A nanobody against VacJ from Halieaceae

How does a binder grip a surface crowded with carboxylates? At this site on VacJ from Halieaceae, aspartates and glutamates lie among aromatic and aliphatic side chains, so a partner must cover the nonpolar patches while compensating any charge it takes out of water. The binder is a nanobody. All structures and binding effects here come from computation, not from measurement.

Target sequence, possibly a single domain: MLNRDLLIVRLKQPFVDWINDSDPYEDSRHTNLESANKDCAAFLIHDFASENIDDWLEQCYLTLFEEVLEQWYVDESLWPKDRDLKLFKAWCEIEMHGVIIDLVMDPLLDTDFEDI

Starting nanobody: QVQLVESGGGLVQAGGSLRLSCAASRSSLGIDRMGWYRQAPGKQRELVADISRLGITNYADSVKGRFTIARDNAKNTAYLQMNSLKPEDTAVYYCNAAGAFKPSVGLWGQGTQVTVSS

Here is the predicted structure of the unmutated complex.
Amino acid sequence: MLNRDLLIVRLKQPFVDWINDSDPYEDSRHTNLESANKDCAAFLIHDFASENIDDWLEQCYLTLFEEVLEQWYVDESLWPKDRDLKLFKAWCEIEMHGVIIDLVMDPLLDTDFEDI
Amino acid sequence: QVQLVESGGGLVQAGGSLRLSCAASRSSLGIDRMGWYRQAPGKQRELVADISRLGITNYADSVKGRFTIARDNAKNTAYLQMNSLKPEDTAVYYCNAAGAFKPSVGLWGQGTQVTVSS
Repeated sequence: MLNRDLLIVRLKQPFVDWINDSDPYEDSRHTNLESANKDCAAFLIHDFASENIDDWLEQCYLTLFEEVLEQWYVDESLWPKDRDLKLFKAWCEIEMHGVIIDLVMDPLLDTDFEDI
Repeated sequence: QVQLVESGGGLVQAGGSLRLSCAASRSSLGIDRMGWYRQAPGKQRELVADISRLGITNYADSVKGRFTIARDNAKNTAYLQMNSLKPEDTAVYYCNAAGAFKPSVGLWGQGTQVTVSS
């Protein structure tokens, strides 16, 4: 049992609309809710954050929002400009899971450092 | 905003070598692919080489065997080693970095002139 909870960011229709609207190539503008949510961003957070998730989200929503935006478009000029909590909640939904089981005996590592 | 800092271009005689570098201004989990495109005057921009986060490379046929792309994820930097340069390699070389979900829509560097004289 990890001392972490899993937070998943699911995308709502306005986010999906933005994905397609931001793509300059018209024949690649076919993302929908189902396809966008097949491989959602997942975040490990402190298990105590789940007890006060609304308060935690008020402090941390921008980190989640920007990470998910960047996974679609690295070019920040394409991102929505007024990235407040209201916009995050309109574009995204969070899903919490407390049972996380690591079947790998080795310590977790940041894969960015292992790709070399 | 992640920025791409390019270096290493210049003028070289045919048969010579150059090494291009492209550094991302910060670590970014969103960048999956880094590489170079090139554009000669009056021509369309074409892929030269790219490399994924996992080290999987792709090369244009015209540069296979002469160019080698590599990536140092700890430094957020890609390198293009260009050997056996030919006058037809003369172009502006643009670094590109793209995310996993829309690899066709990337961030571009300002470009680096490479000139190969005969």

Numbering is sequential along each chain, not by an antibody scheme. Each variant makes one substitution in the current lead, the best design so far, and is compared with it.

1. For the L29S variant, in which direction does binding to the target move? Prediction: upward; binding improves. In CDR1, Leu29 rests against the target's helical Glu67, whereas Ser29 hydrogen-bonds to it. A hydroxyl probably suits this carboxylate better than a hydrocarbon does. The binder's Gln1 and Val2 also pick up contacts with target Val74, while its Ile31 loosens there. L29S is carried forward.

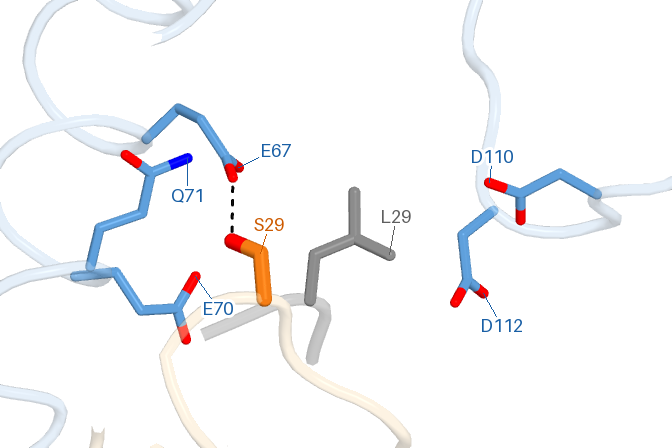
L29S near target Glu67, Glu70 and Gln71, with the old side chain gray, the new one orange and target residues blue. Each close-up shows one of several predicted models, with close polar atoms joined by dashes; the discussion ignores those that don't recur across predictions.

2. Is S29I positive, negative or null for affinity? Prediction: negative, most likely. Isoleucine cannot make Ser29's hydrogen bond to target Glu67, and the variant has no reliable modelled pose. Returning a nonpolar group to this acidic spot is the likely cost. Serine stays.

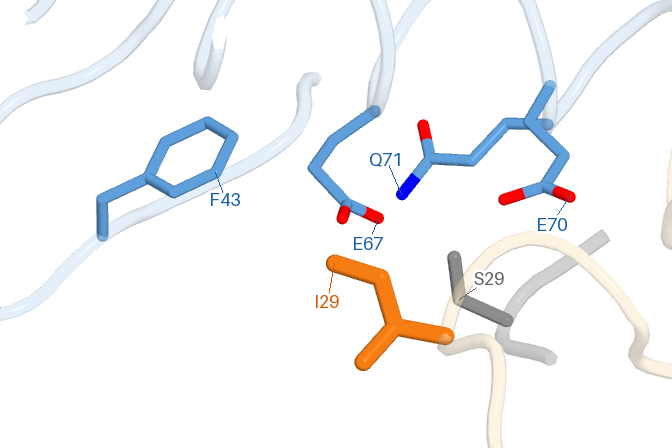
S29I with target Glu67, Glu70 and Gln71.

3. Does L107W reduce binding to the target? Prediction: yes, it reduces it greatly. Leu107, in CDR3, lies against the target's loop residues Val74 and Asp75. With tryptophan, the complex cannot be modelled with confidence, perhaps because the broad indole does not fit a space that suits leucine.

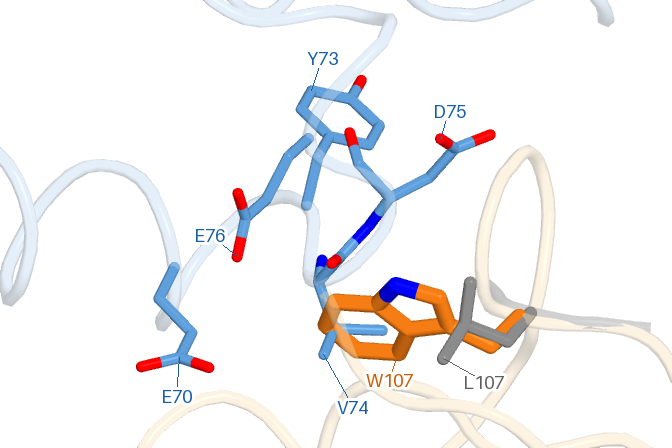
L107W laid onto the earlier design's pose, with target Val74, Asp75 and Glu76.

4. Is complex formation favoured or disfavoured by S29V? Prediction: disfavoured. Val29 only grazes target Glu67 and Asp112, and serine's hydrogen bond is gone, as is the bond from binder Gln1 to the target's Val74 backbone. Valine is smaller than leucine or isoleucine, so trimming bulk is apparently no replacement for the hydroxyl.

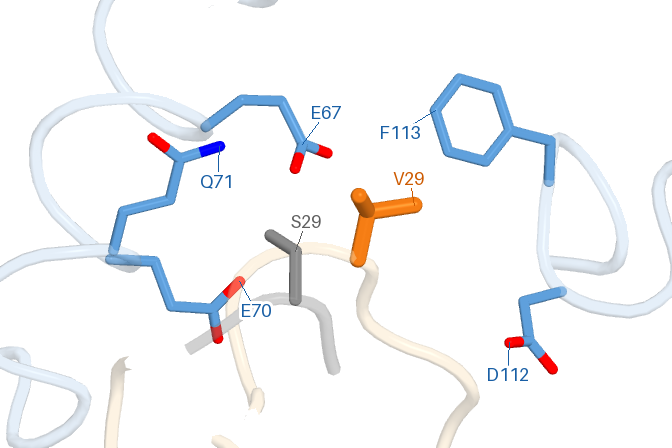
S29V with target Glu67, Gln71 and Asp112.

5. Is I31F deleterious to binding? Prediction: yes, deleterious. Ile31 of CDR1 makes only glancing contact with target Val74. Phe31 packs against it, and new hydrogen bonds form to target Gln71, but binder Gln1 loses bonds to the backbone of Val74 and to Glu76. The local gain seems to be outweighed by disturbance of the N-terminus.

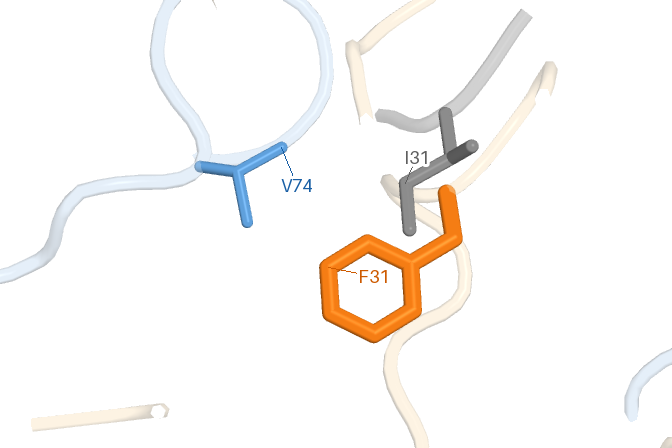
I31F with target Val74.

6. Should we expect S104M to leave binding intact, or change it? Prediction: leave it essentially intact. Ser104 of CDR3 skims the target's loop residue Tyr25, and Met104 settles against it. Methionine often pairs well with aromatic rings, but this added contact brings no clear computed benefit, so serine is retained.

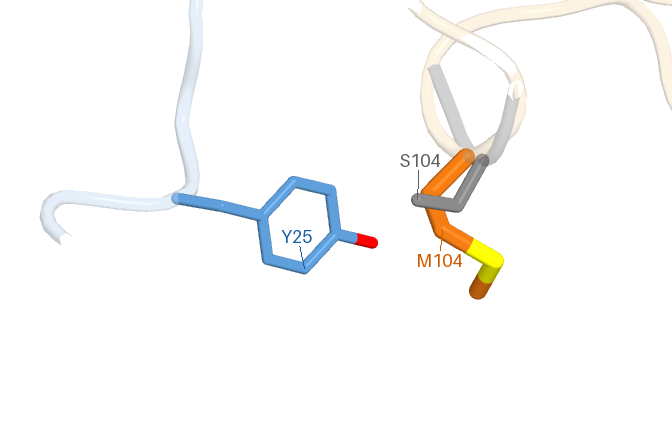
S104M with target Tyr25.

7. For the S104E variant, which way does binding move? Prediction: no clear change in either direction. In place of serine's light touch on target Tyr25, Glu104 brings a negative charge near target Asp23. Elsewhere, the binder gains hydrogen bonds to Gln71 and its N-terminus loses contacts with Val74. These effects may cancel, or water may screen the repulsion. The current lead stands.

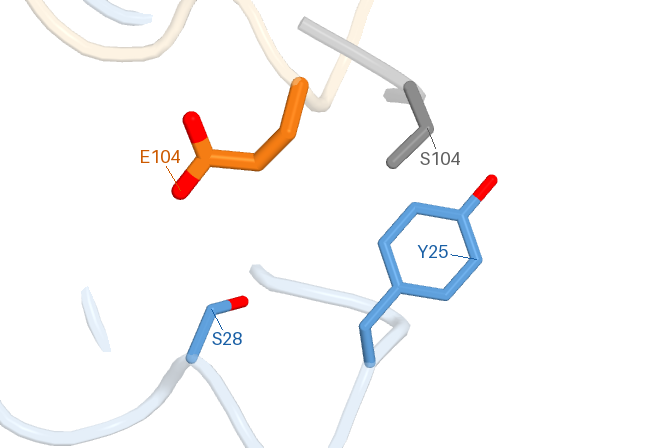
S104E with target Tyr25 and Ser28.

8. Is R26F positive, negative or null for affinity? Prediction: strongly negative, most likely. Arg26 of CDR1 forms a salt bridge with Glu70 on a target helix. Phenylalanine offers neither charge nor hydrogen-bond donors, and no dependable pose emerges. The ion pair looks like an anchor.

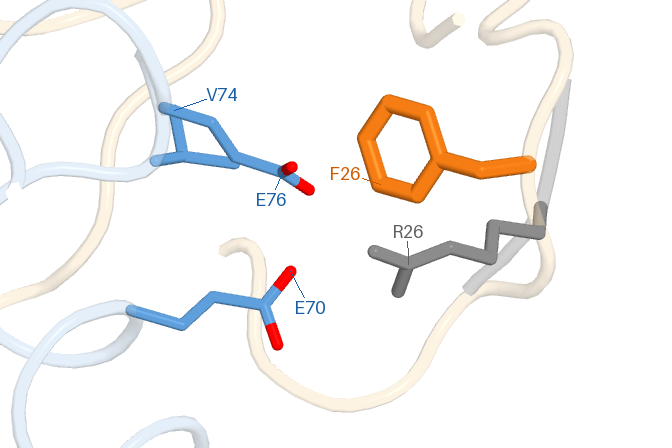
R26F laid onto the earlier design's pose, with target Glu70, Val74 and Glu76.

9. Does S27G reduce binding to the target? Prediction: no, binding holds. Ser27 of CDR1 only brushes target Asp112, and Gly27 keeps no consistent contact, while binder Gln1 comes to rest on Asp75. This side chain apparently contributes little. With no clear gain, the substitution is set aside.

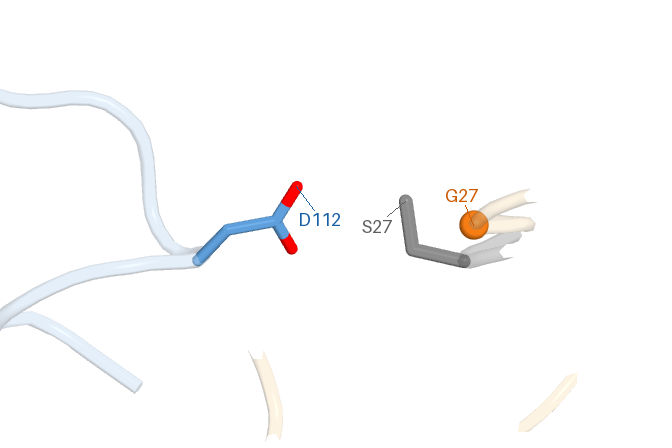
S27G with target Asp112.

10. Is complex formation favoured or disfavoured by S29D? Prediction: heavily disfavoured. Ser29 can donate a hydrogen bond to target Glu67, but ionised aspartate can only accept one and would put like charges together. The variant's placement is uncertain. Polarity alone seems insufficient: of the residues tried here, only the small, neutral donor suits.

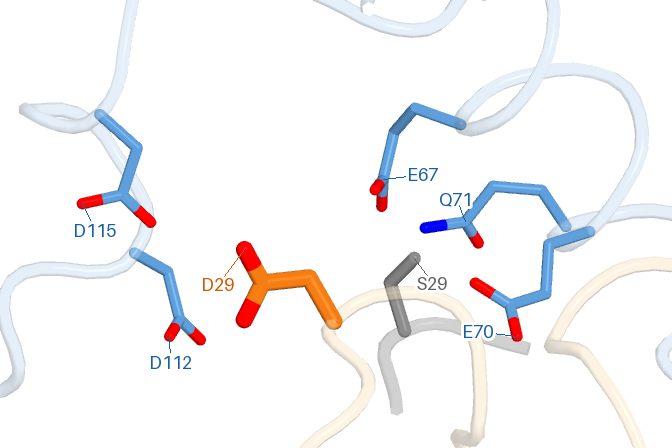
S29D with target Glu67, Glu70 and Asp112.

11. Is A97L deleterious to binding? Prediction: no, it is about neutral. At the base of CDR3, both Ala97 and Leu97 make marginal contact with target Val74, although binder Ile31 packs against that valine in the variant. The extra hydrocarbon finds little to cover, and alanine stays.

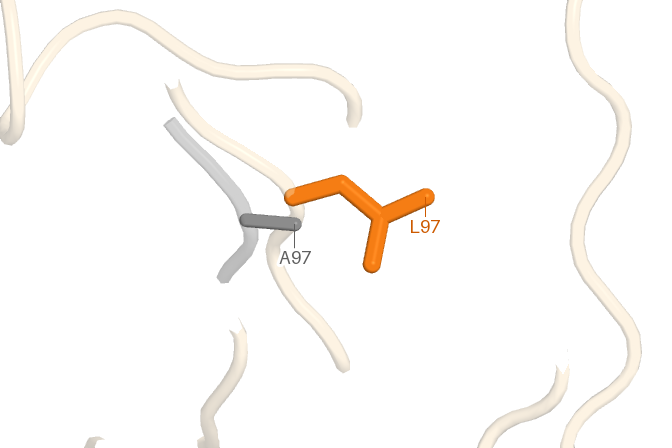
A97L, with no target residue close enough to be drawn.

12. Should we expect S104G to leave binding intact, or change it? Prediction: change it, much for the worse. No trustworthy pose is found, which the loss of serine's faint contact with target Tyr25 hardly explains. Since methionine and glutamate are both tolerated, glycine may leave this part of CDR3 too flexible to hold its shape.

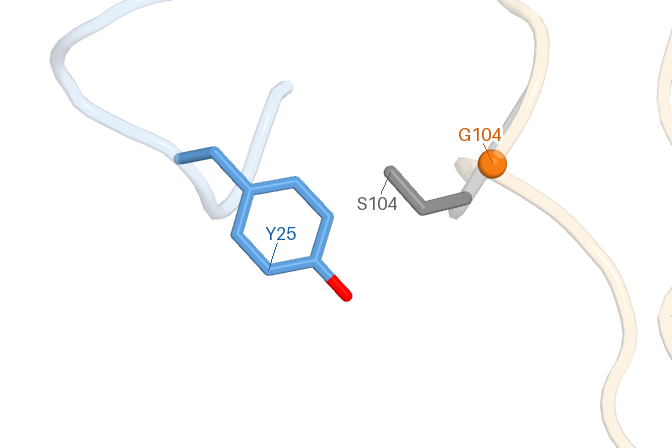
S104G with target Tyr25.

13. For the S28V variant, in which direction does binding move? Prediction: downward; binding deteriorates. The binder's Ser28, in CDR1, hydrogen-bonds to target Glu70, whereas Val28 merely leans on it. Binder Ser29 and the Gly30 backbone now bond to that glutamate, but Gln1 and Val2 lose contacts with target Val74. The rearrangement apparently fails to make up for the missing hydroxyl.

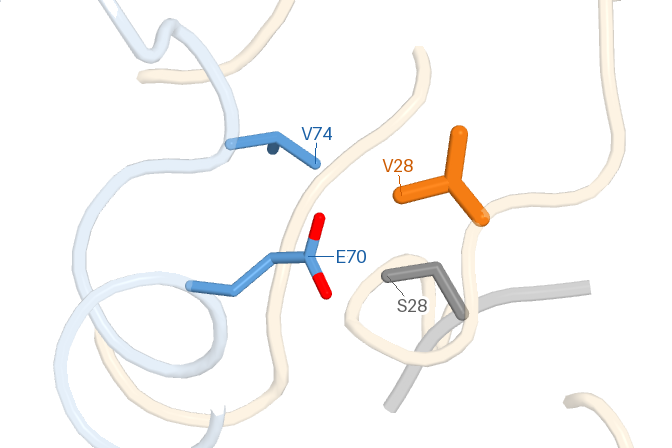
S28V with target Glu70 and Val74.

14. Is G30D positive, negative or null for affinity? Prediction: very negative, most likely. Gly30 of CDR1 sits just within reach of target Glu70, Gln71 and Val74. The aspartate variant yields no convincing pose. Repulsion from Glu70 could contribute, as could simply adding a side chain.

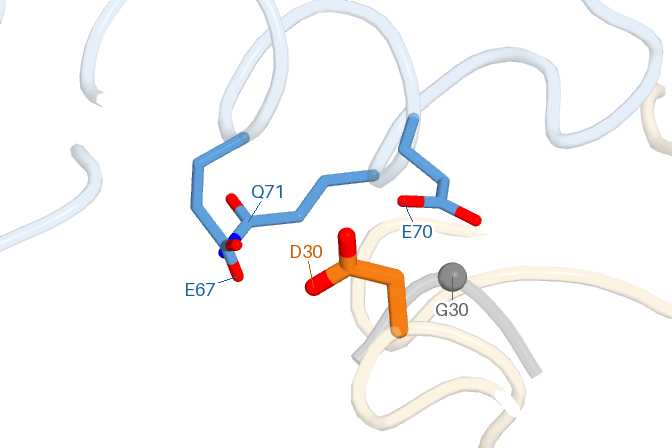
G30D with target Glu67, Glu70 and Gln71.

15. Does K102F reduce binding to the target? Prediction: yes, sharply. Lys102 of CDR3 lies along target Trp72 and Tyr73, forms a salt bridge with Asp23 and hydrogen-bonds to the backbone of the target's Ser28. Phenylalanine might mimic the packing but cannot replace the ammonium group's bonds, a plausible reason why no secure pose results.

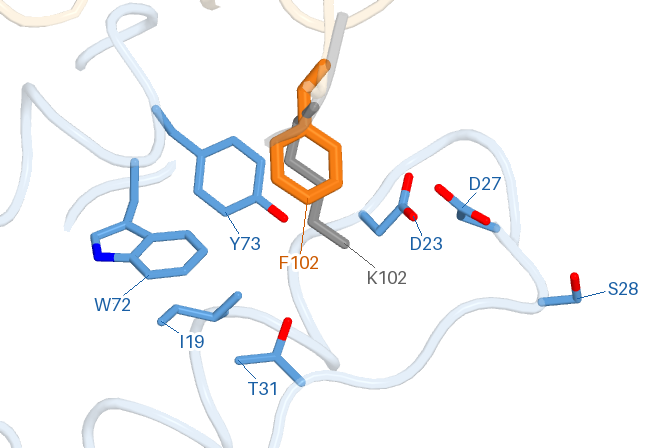
K102F with target Asp23, Ser28, Trp72 and Tyr73.

16. Is complex formation favoured or disfavoured by G30F? Prediction: strongly disfavoured. Glycine's close approach to target Glu70, Gln71 and Val74 again gives way to an unreliable pose. Because a neutral ring fares like aspartate, charge is unlikely to be the whole story. The position probably lacks room, or needs a backbone conformation that favours glycine.

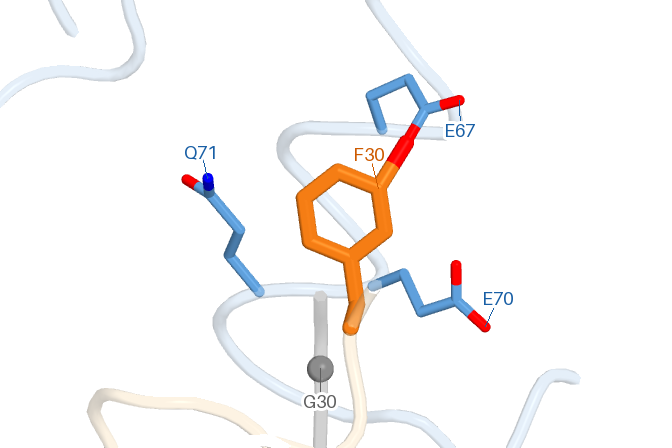
G30F with target Glu67, Glu70 and Gln71.

17. Is F101K deleterious to binding? Prediction: no, it is advantageous. In CDR3, Phe101 packs against target Trp72, and Lys101 contacts both Trp72 and Gln71. Lysine's methylene chain can preserve the packing while its charge probably complements the acidic surroundings, although no salt bridge appears in this variant. F101K joins L29S in the current lead.

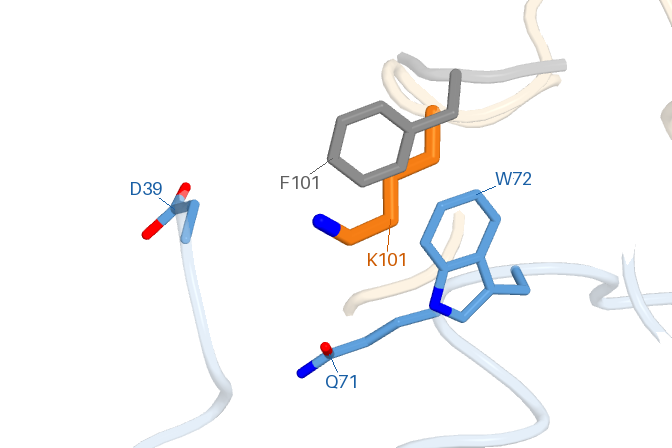
F101K with target Asp39, Gln71 and Trp72.

18. Should we expect V105G to leave binding intact, or change it? Prediction: change it, for the better. Val105 of CDR3 nestles against target Pro24, Tyr25 and Tyr73. Gly105 gives this up and makes a backbone-to-backbone hydrogen bond with Val74. Binder Lys101 now forms a salt bridge with Asp39 and Ser104 hydrogen-bonds to Asp23, though Lys102 leaves Tyr73. Removing the side chain seems to let the loop seat more closely. V105G is carried forward.

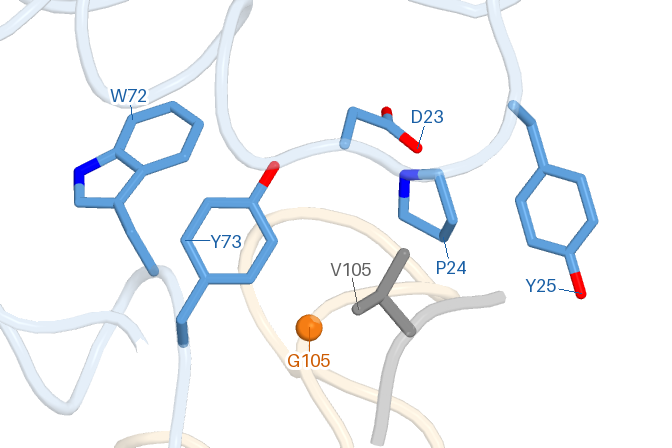
V105G with target Asp23, Pro24, Tyr25 and Tyr73.

19. For the L107I variant, which way does binding move? Prediction: downward; binding weakens. Ile107 touches target Val74 and Asp75 just as leucine does, but the pose shifts. Despite new contacts, including a backbone bond between binder Lys101 and target Gln71, Val2 leaves target Val74 and Ser104 loses its bond to Asp23. Taken with the tryptophan variant, this suggests that leucine's particular shape matters.

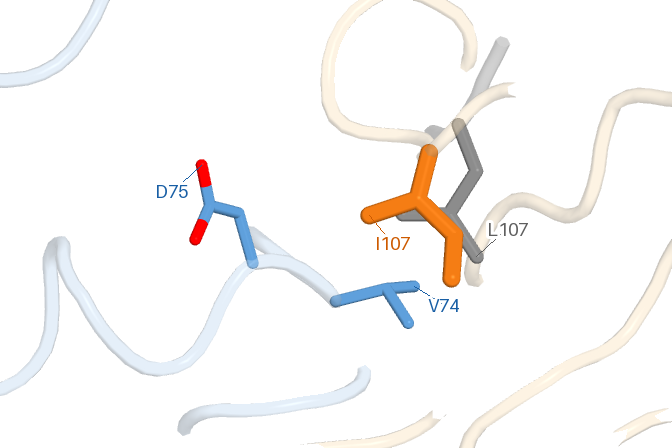
L107I with target Val74 and Asp75.

The best design overall combines L29S, F101K and V105G. It is predicted to bind far better than the starting nanobody, and its interface is modelled with confidence.

Final nanobody: QVQLVESGGGLVQAGGSLRLSCAASRSSSGIDRMGWYRQAPGKQRELVADISRLGITNYADSVKGRFTIARDNAKNTAYLQMNSLKPEDTAVYYCNAAGAKKPSGGLWGQGTQVTVSS

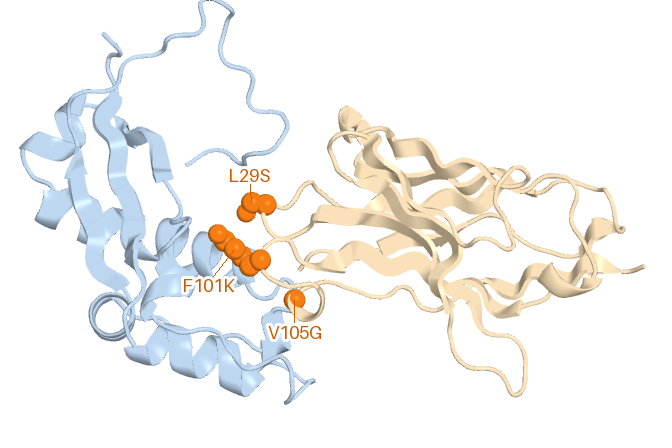
The whole final complex, with the target pale blue, the binder pale orange and side chains that differ from the start as orange spheres.

What does this target want from a binder? The predictions favour positive charges and hydroxyls facing its carboxylates. In CDR1, that means Arg26 paired with target Glu70, serine at 29 for Glu67, and serine over valine at 28. In CDR3, they favour lysines at 101 and 102, which pack on target Trp72 while reaching Asp39 and Asp23, respectively.

Around target Val74, the predictions favour close fit over bulk: glycine at binder position 105 for the backbone hydrogen bond, leucine at 107, glycine at 30, and an undisturbed N-terminus, with Val2 on Val74 and Gln1 bonded to Glu76. Positions 27 and 97 tolerate the substitutions tried. So does 104 provided it keeps a side chain, although those variants predate its hydrogen bond to Asp23.

The predictions argue against hydrophobic residues at binder positions 28 and 29, aspartate at 29 or 30, and aromatic rings at 26, 30, 31, 102 or 107.